The target is a DinB-like domain-containing protein from Agrococcus.

Target sequence: METKERLIAAIALFDAEVQDAADNIGLQSACSEWTIGELIRHVVHVQRELTLRLLAGQEPGRMQGMIDVNDYAAVQEWDAVRDELRAALESADADQITNRFTLPALDMTLHAWDVRGGLVHVGLTEPLEFDSRTLTWLEAFKKHAPEELIRKPAMFAAEVPAADDASPTARYMAWAGRPQPFASVE

Starting minibinder: MKKNIFSKGGLLSPESKEQWDALEALEDLILKKISVDGDGEMNEESKKKIKEMYDEVKAKIEALE

Modelled complex:
């Protein structure tokens, strides 16, 4: 799967999870520091200041700032950046989509799982399961990612144990530092 | 009382040019290793290049401390 196809798939996956979570953006995501709304705005910020700027032939913008959420803006902001990404990618040829786009695609893919995880935690849905093409790419990245370099400077949190019956997706996310399984709080 | 059943995820959030440069170098290293994994036996030129890239990434990450 080429990087452009991987980016397109990541956008679609994150979009599906954002729309499914739209009425619950105040819930805690699987990222302990962020609600679902805050996580969505984090992704919007990354896409605006990194991916869209790279697609426009610019260097990355400011990657630091305050994430202000708790109203309806997060989903609307994602809808806008999603449409901008799709339009820019439709006109981009393959040599414009360099290796610099791999981490933004990975970020959206893993954060789609984190959005769903907020709903899973309160018993509203089941955990996200990545398709086989996505898992194949994620496993290739994991196979070649040096543990001593990816855990510092906290790119990935420390690996946590996976449940004995964890799906391939849940095992990958445990390697990525996300605790498993998610269950109803009741 | 709210239980914390979520660990902090390792998030891709470069906050500086230096962090972004380190992440790009790490990305380049991983993608290089993926590319040569499919080429069968690794030659000495590729081994040397991968070691150089690894050393560069390590230095960039250590500099962030």
């Amino acid at each position: 799967m080429e990087t452009k196809e991987r980016l397109i798939a990541a956008i679609a996956l994150f979009d599906a999870e954002v729309q499914d979570a739209a009425d619950n953006i105040g819930l805690q995501s699987a990222c302990s520091e962020w609600t679902i709304g805050e996580l969505i705005r984090h992704v919007v910020h990354v896409q605006r200041e990194l991916t869209l700027r790279l697609l426009a032939g610019q260097e990355p913008g400011r990657m630091q700032g305050m994430i202000d959420v708790n109203d309806y803006a997060a989903v609307q902001e994602w809808d806008a950046v999603r449409d901008e990404l799709r339009a820019a990618l439709e006109s981009a040829d393959a040599d414009q989509i360099t290796n610099r786009f791999t981490l933004p695609a990975l970020d959206m893919t893993l954060h789609a799982w984190d959005v769903r995880g907020g709903l899973v935690h309160v018993g509203l849905t089941e955990p996200l399961e990545f398709d086989s093409r996505t898992l194949t790419w994620l496993e290739a990245f994991k196979k070649h990612a040096p543990e001593e370099l990816i855990r510092k400077p906290a790119m990935f949190a420390a690996e946590v144990p996976a449940a004995d019956d964890a799906s391939p997706t849940a095992r990958y996310m445990a390697w990525a530092g996300r605790p498993q399984p998610f269950a109803s709080v009741e | 009382m709210k239980k914390n059943i979520f660990s902090k995820g390792g998030l891709l959030s470069p906050e500086s040019k230096e962090q972004w440069d380190a992440l790009e170098a790490l990305e380049d290293l991983i993608l290089k290793k993926i590319s040569v994994d499919g080429d069968g036996e690794m030659n000495e030129e590729s081994k040397k290049k991968i070691k150089e890239m690894y050393d560069e990434v390590k230095a960039k990450i250590e500099a962030l401390e």

All structures and binding changes described here are computational predictions, not experimental observations.

## Mutant 1: L31P

L31, in the binder's first helix, rested against target N99 and T102. Proline was predicted to diminish binding sharply. No reliable bound arrangement emerged, probably because proline lacks a backbone NH and disrupted the helix.

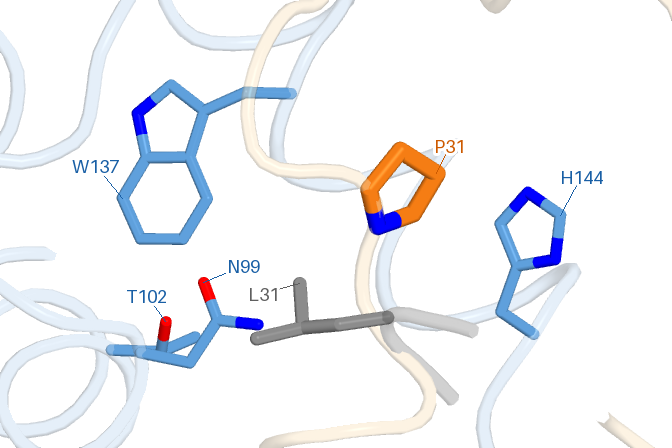
L31P near N99 and T102, with the old side chain gray, the new one orange and target residues blue. Here and below, any dashes link polar atoms that lie close in one sampled model; the text goes by what most predictions agree on, which may be fewer bonds.

## Mutant 2: L26F

Binder L26, in the same helix, touched target P146, L149, I150 and M155. The predicted effect was negative. Phenylalanine reached F141 and kept I150 and M155 but lost P146 and L149, suggesting that a rigid ring fitted this hydrophobic patch less well.

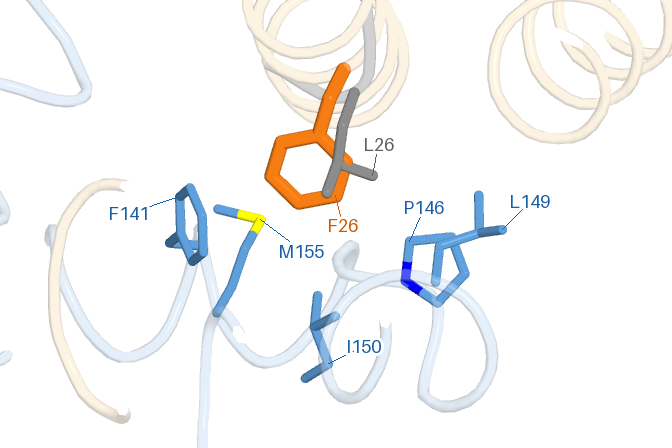
L26F among target F141, P146, L149, I150 and M155.

## Mutant 3: E27I

Binder E27 lay against target R100, T102 and L103, hydrogen bonding to the backbone of the last two. Isoleucine was predicted to boost binding. It gave up those bonds and nestled against T102, F141 and M155, likely a better match for largely nonpolar surroundings than a carboxylate. This mutant became the working design.

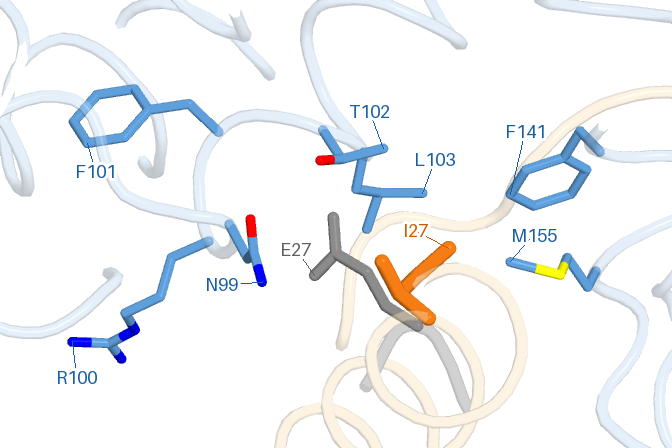
E27I with target T102, L103, F141 and M155.

## Mutant 4: K8I/I34Y/K58P/L64Q

Binder K8 touched target E33, I34 met A140 and H144, and K58 met L149, while L64 had no lasting contact. The predicted effect was strongly negative, with no dependable complex. Proline in the second helix was a plausible cause, but no edit was isolated.

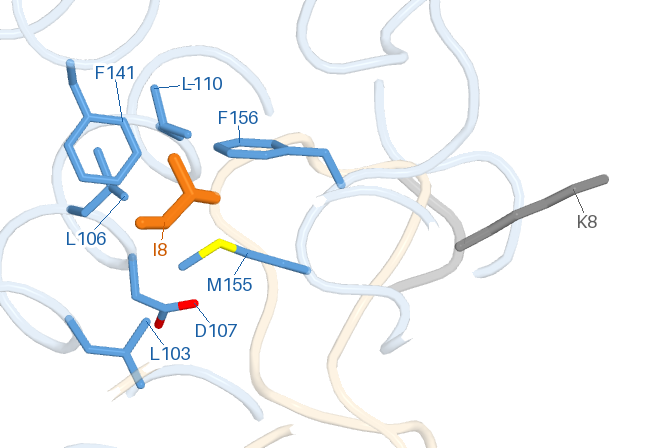
K8I laid onto the earlier pose, near target L103, D107 and F156.

## Mutant 5: G10F/E24F

G10, in the binder's N-terminal loop, only grazed target H111 and A154, while E24 in the first helix formed a salt bridge with R100. The pair was predicted to boost binding. F10 settled against target L103 and M155, and F24 covered L50, P60, R100 and L103. Burying this nonpolar surface probably outweighed the lost salt bridge, though neither ring could be credited alone. Both edits joined the working design.

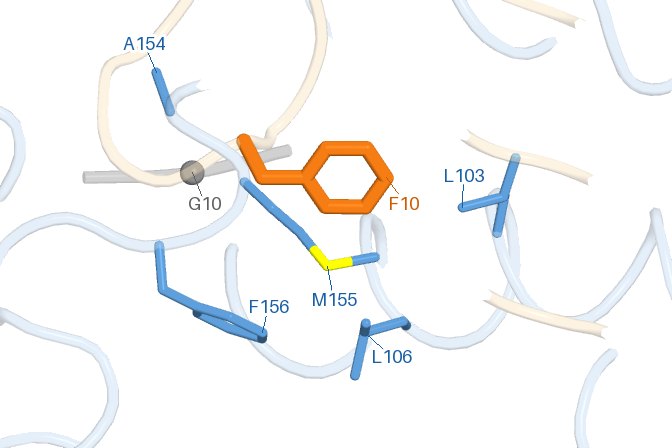
G10F beside target L103 and M155, with the old binder laid onto the new pose.

## Mutant 6: S13Q/E15D

In the binder's loop, S13 brushed target M63 and E15 made a backbone hydrogen bond to R62. The predicted effect was neutral. Q13 reached target W34, and D15 met R62 and Q64, but binder K3 lost its salt bridge to E38, perhaps offsetting any gain. Neither edit was kept.

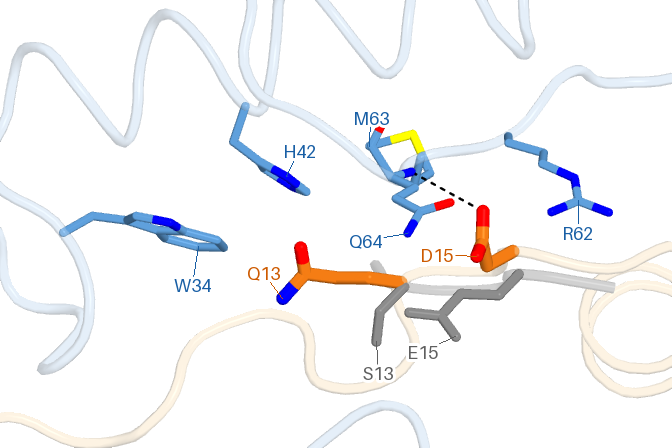
S13Q/E15D with target W34, R62 and Q64.

## Mutant 7: K3N/I5L

Binder K3 paired with target E38, touched V69 and hydrogen bonded to the backbone of E33 and I67. Binder I5 lay against H42, H45 and I67. Predicted binding stayed about level, and the working design stood. N3 only skimmed target S32, and L5 skimmed H121, P179 and P181, so the tail's earlier contacts apparently contributed little.

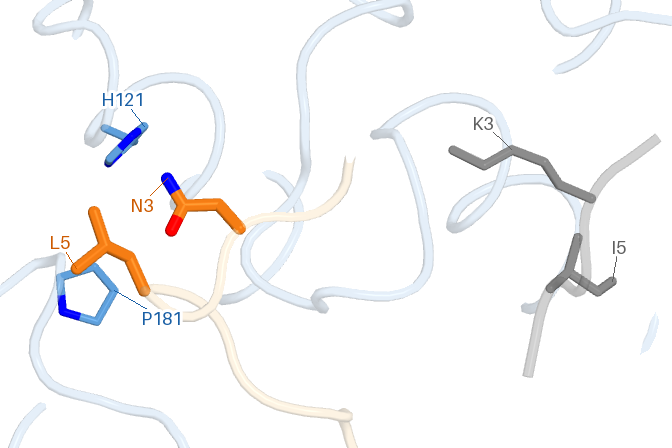
K3N/I5L with target H121 and P181, the old binder laid onto the new pose.

## Mutant 8: N4D/I30G

Binder N4 made a backbone hydrogen bond to target W34, and I30 in the first helix sat among F141, H144, A145 and P146. These edits were predicted to diminish binding greatly. D4 had no stable partner, and G30 hardly reached H144. Glycine removes a hydrophobic side chain and destabilizes helices, making it the likelier cause, although N4D may have contributed.

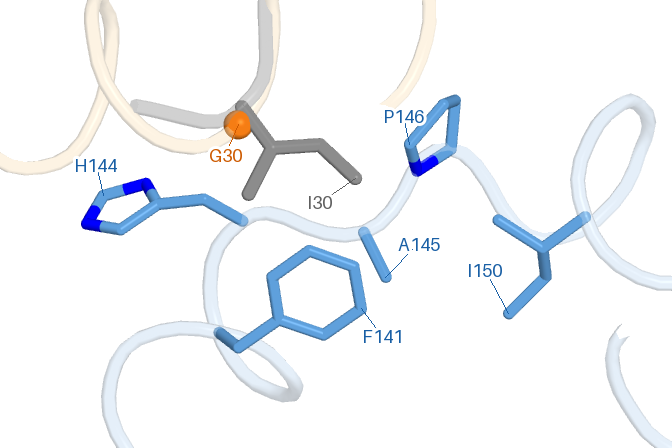
I30G facing target F141, H144, A145 and P146.

## Mutant 9: S13Q

Binder S13, in light contact with target M63, was now changed alone. The predicted effect was negligible. The pose shifted, but Q13 only brushed W34, H42 and M63, probably too loosely to matter. The working design kept serine.

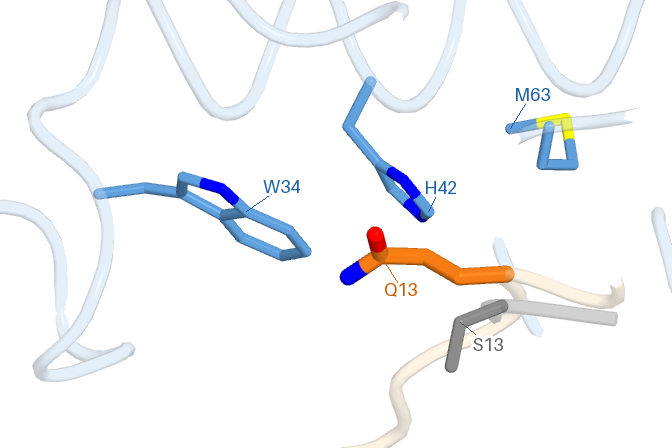
S13Q near target W34, H42 and M63.

## Mutant 10: E15D

Binder E15 hydrogen bonded through the backbone to target R62. Shortening it left predicted binding essentially unchanged, and the edit was not kept. D15 touched Q64 instead, suggesting that either acid could serve here.

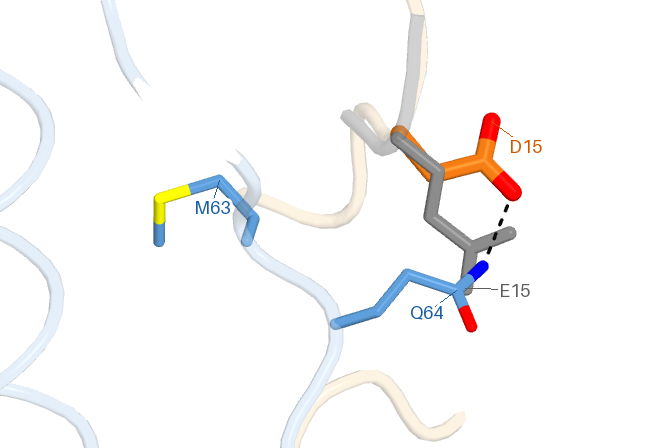
E15D beside target M63 and Q64.

## Mutant 11: K3L/N4Y/I30K/I61V

Binder K3 paired with target E38, N4 bonded to W34, I30 occupied the F141–P146 patch, and I61 touched L149, K152 and P153. The predicted effect was severely negative, and no convincing pose was found. Lysine at position 30 would bring charge into a largely hydrophobic site, which fitted mutant 8's hint that isoleucine mattered, though both mutants carried other edits.

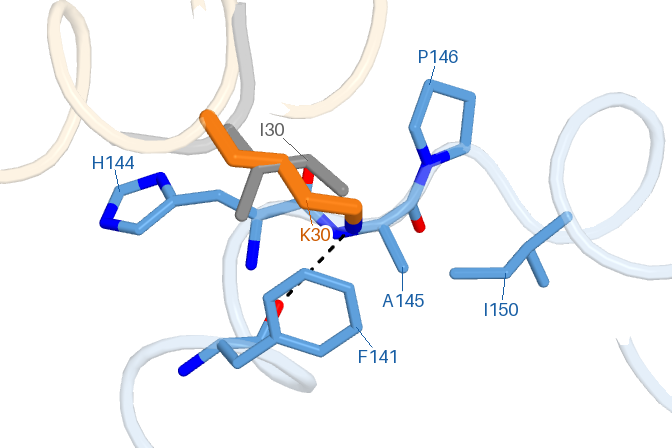
I30K with target F141, H144, A145 and P146.

## Mutant 12: F6M/W20S/L26M/I61S

Binder F6 lay along target M63, Q64 and G65, and W20 covered L50, P60 and M63 while bonding to the G61 backbone. L26 touched P146, I150 and M155, and I61 met L149, K152 and P153. The combination was predicted to diminish binding drastically, leaving no trustworthy complex. Altering so much hydrophobic packing at once may have been responsible.

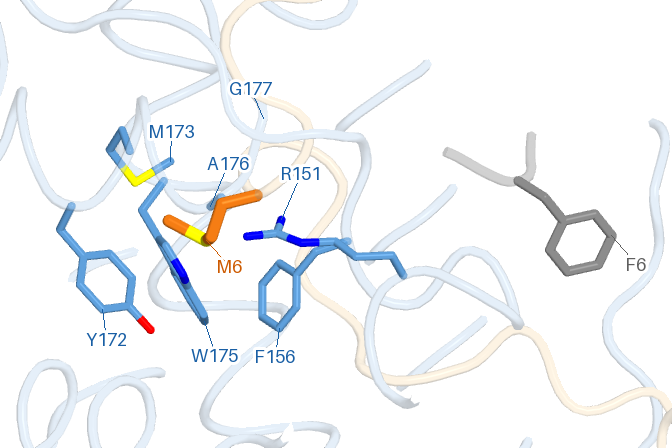
F6M laid onto the earlier pose, near target F156, Y172 and W175.

## Mutant 13: S7W/W20Q

Binder S7 touched target W34, and W20 covered L50, P60 and M63. The predicted effect was roughly nil, so neither edit was kept. In a shifted pose, W7 lay against target A30, R178, P179 and P181, while Q20 hydrogen bonded to the backbone of G61 and M63. Tryptophan at position 20 thus seemed replaceable, though W7 may have compensated.

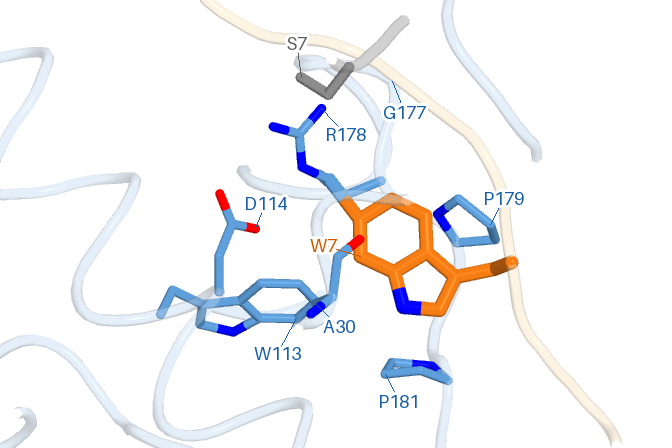
S7W near target A30, R178, P179 and P181, with the old binder laid onto the new pose.

## Mutant 14: K8E/L11I/S13Q/D39K

Binder K8 and D39 had no persistent contacts, L11 touched target D107 and L110, and S13 grazed M63. The predicted effect was positive, and this mutant became the working design. I11 formed a backbone-to-backbone hydrogen bond with target M155, and binder F6 now lay along Q28, S29 and A30. E8 and Q13 made only glancing contacts, and K39 still had no steady partner. A better-seated loop may explain the gain. S13Q alone had been neutral, and the other edits were never separated.

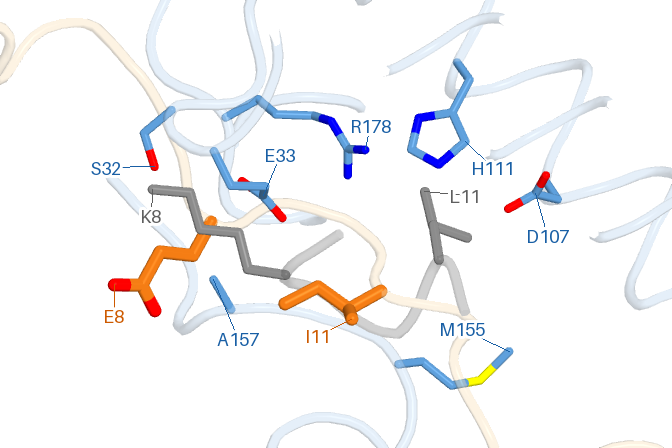
K8E/L11I with target S32, E33, D107, M155 and A157.

## Mutant 15: F10G/F24K

Binder F10 touched target D107, M155 and F156, and F24 spanned L50, P60, R100 and L103. Replacing both was predicted to diminish binding. G10 made only a backbone hydrogen bond to R178, and K24 put a positive charge beside R100. Lost packing and charge repulsion probably both counted, consistent with mutant 5.

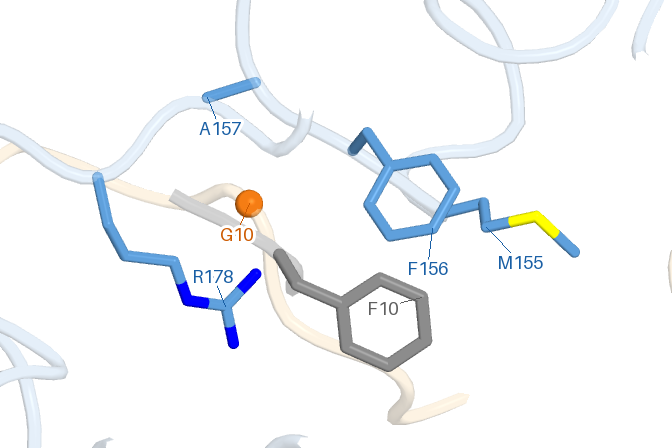
F10G near target M155, F156 and R178, with the old binder laid onto the new pose.

## Mutant 16: L26F/I27R/D28Q/D37S

In the binder's first helix, L26 touched target P146, I150 and M155, and I27 met N99, T102, L103 and F141. D28 hydrogen bonded to N99, and D37 engaged K143 and H144. The predicted effect was heavily negative, with no credible bound structure. L26F had already been unfavorable alone, and charge at position 27 and the lost K143 salt bridge may have added to the cost.

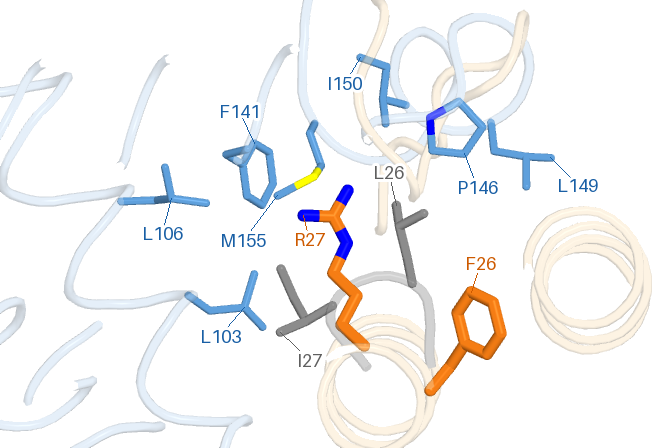
L26F/I27R laid onto the earlier pose, near target L103, F141, I150 and M155.

## Mutant 17: F6Y/K58G

Binder F6 touched target Q28, S29, A30, S32 and H121, and K58 leaned on L149. Predicted binding hardly moved, and the edits were not kept. Y6 retained Q28, A30 and S32, while G58 only skimmed L149. Tyrosine apparently stood in for phenylalanine, and the lysine contact was probably minor.

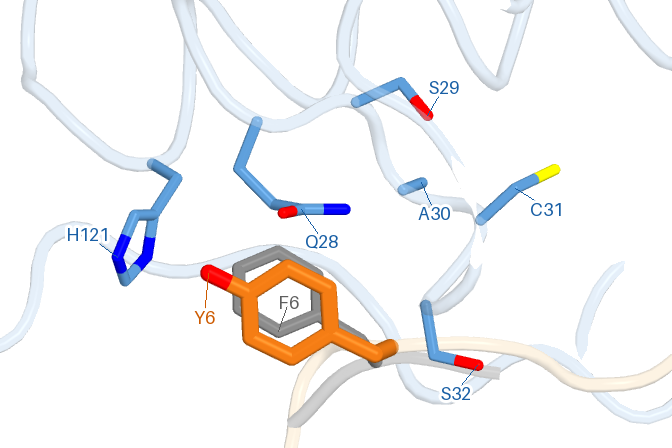
F6Y with target Q28, S29, A30, S32 and H121.

## The resulting design

The best design was mutant 14, carrying K8E/G10F/L11I/S13Q/E24F/E27I/D39K. Its predicted binding was far better than that of the start, with a confidently modelled interface.

Final sequence: MKKNIFSEGFILQPESKEQWDALFALIDLILKKISVDGKGEMNEESKKKIKEMYDEVKAKIEALE

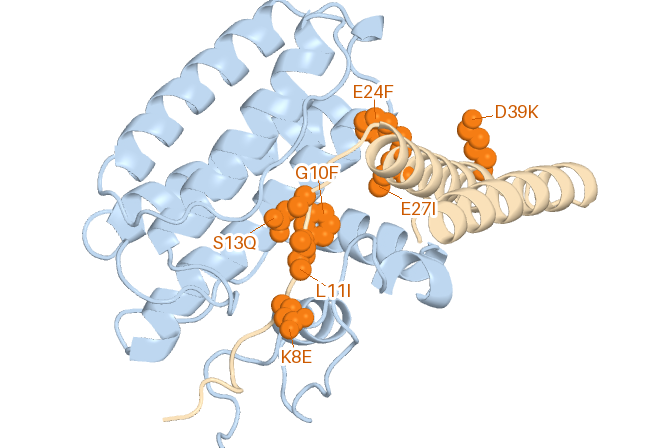
The whole final complex, target pale blue and binder pale orange, with side chains that differ from the start as orange spheres.

## What this target wants

The predictions favored a hydrophobic face on the binder's first helix. The clearest evidence was for isoleucine over glutamate at position 27, facing target T102, L103 and F141, and for leucine over phenylalanine at 26, facing P146, I150 and M155. Binder I30 against the F141–P146 patch also looked important. Phenylalanines at binder positions 10 and 24 were favored as a pair, covering target M155 and F156, and L50, P60 and L103, respectively.

Around this core, the final model had binder D28 bonded to target N99, D37 paired with K143, and the second helix resting on L149. The binder's loop added backbone hydrogen bonds, including I11 to target M155, and tolerated the substitutions at positions 13 and 15.

The predictions argued against proline at binder position 31. With less certainty, since the edits came in groups, they also disfavored proline at 58, glycine or lysine at 30, arginine at 27, and lysine at 24 beside target R100.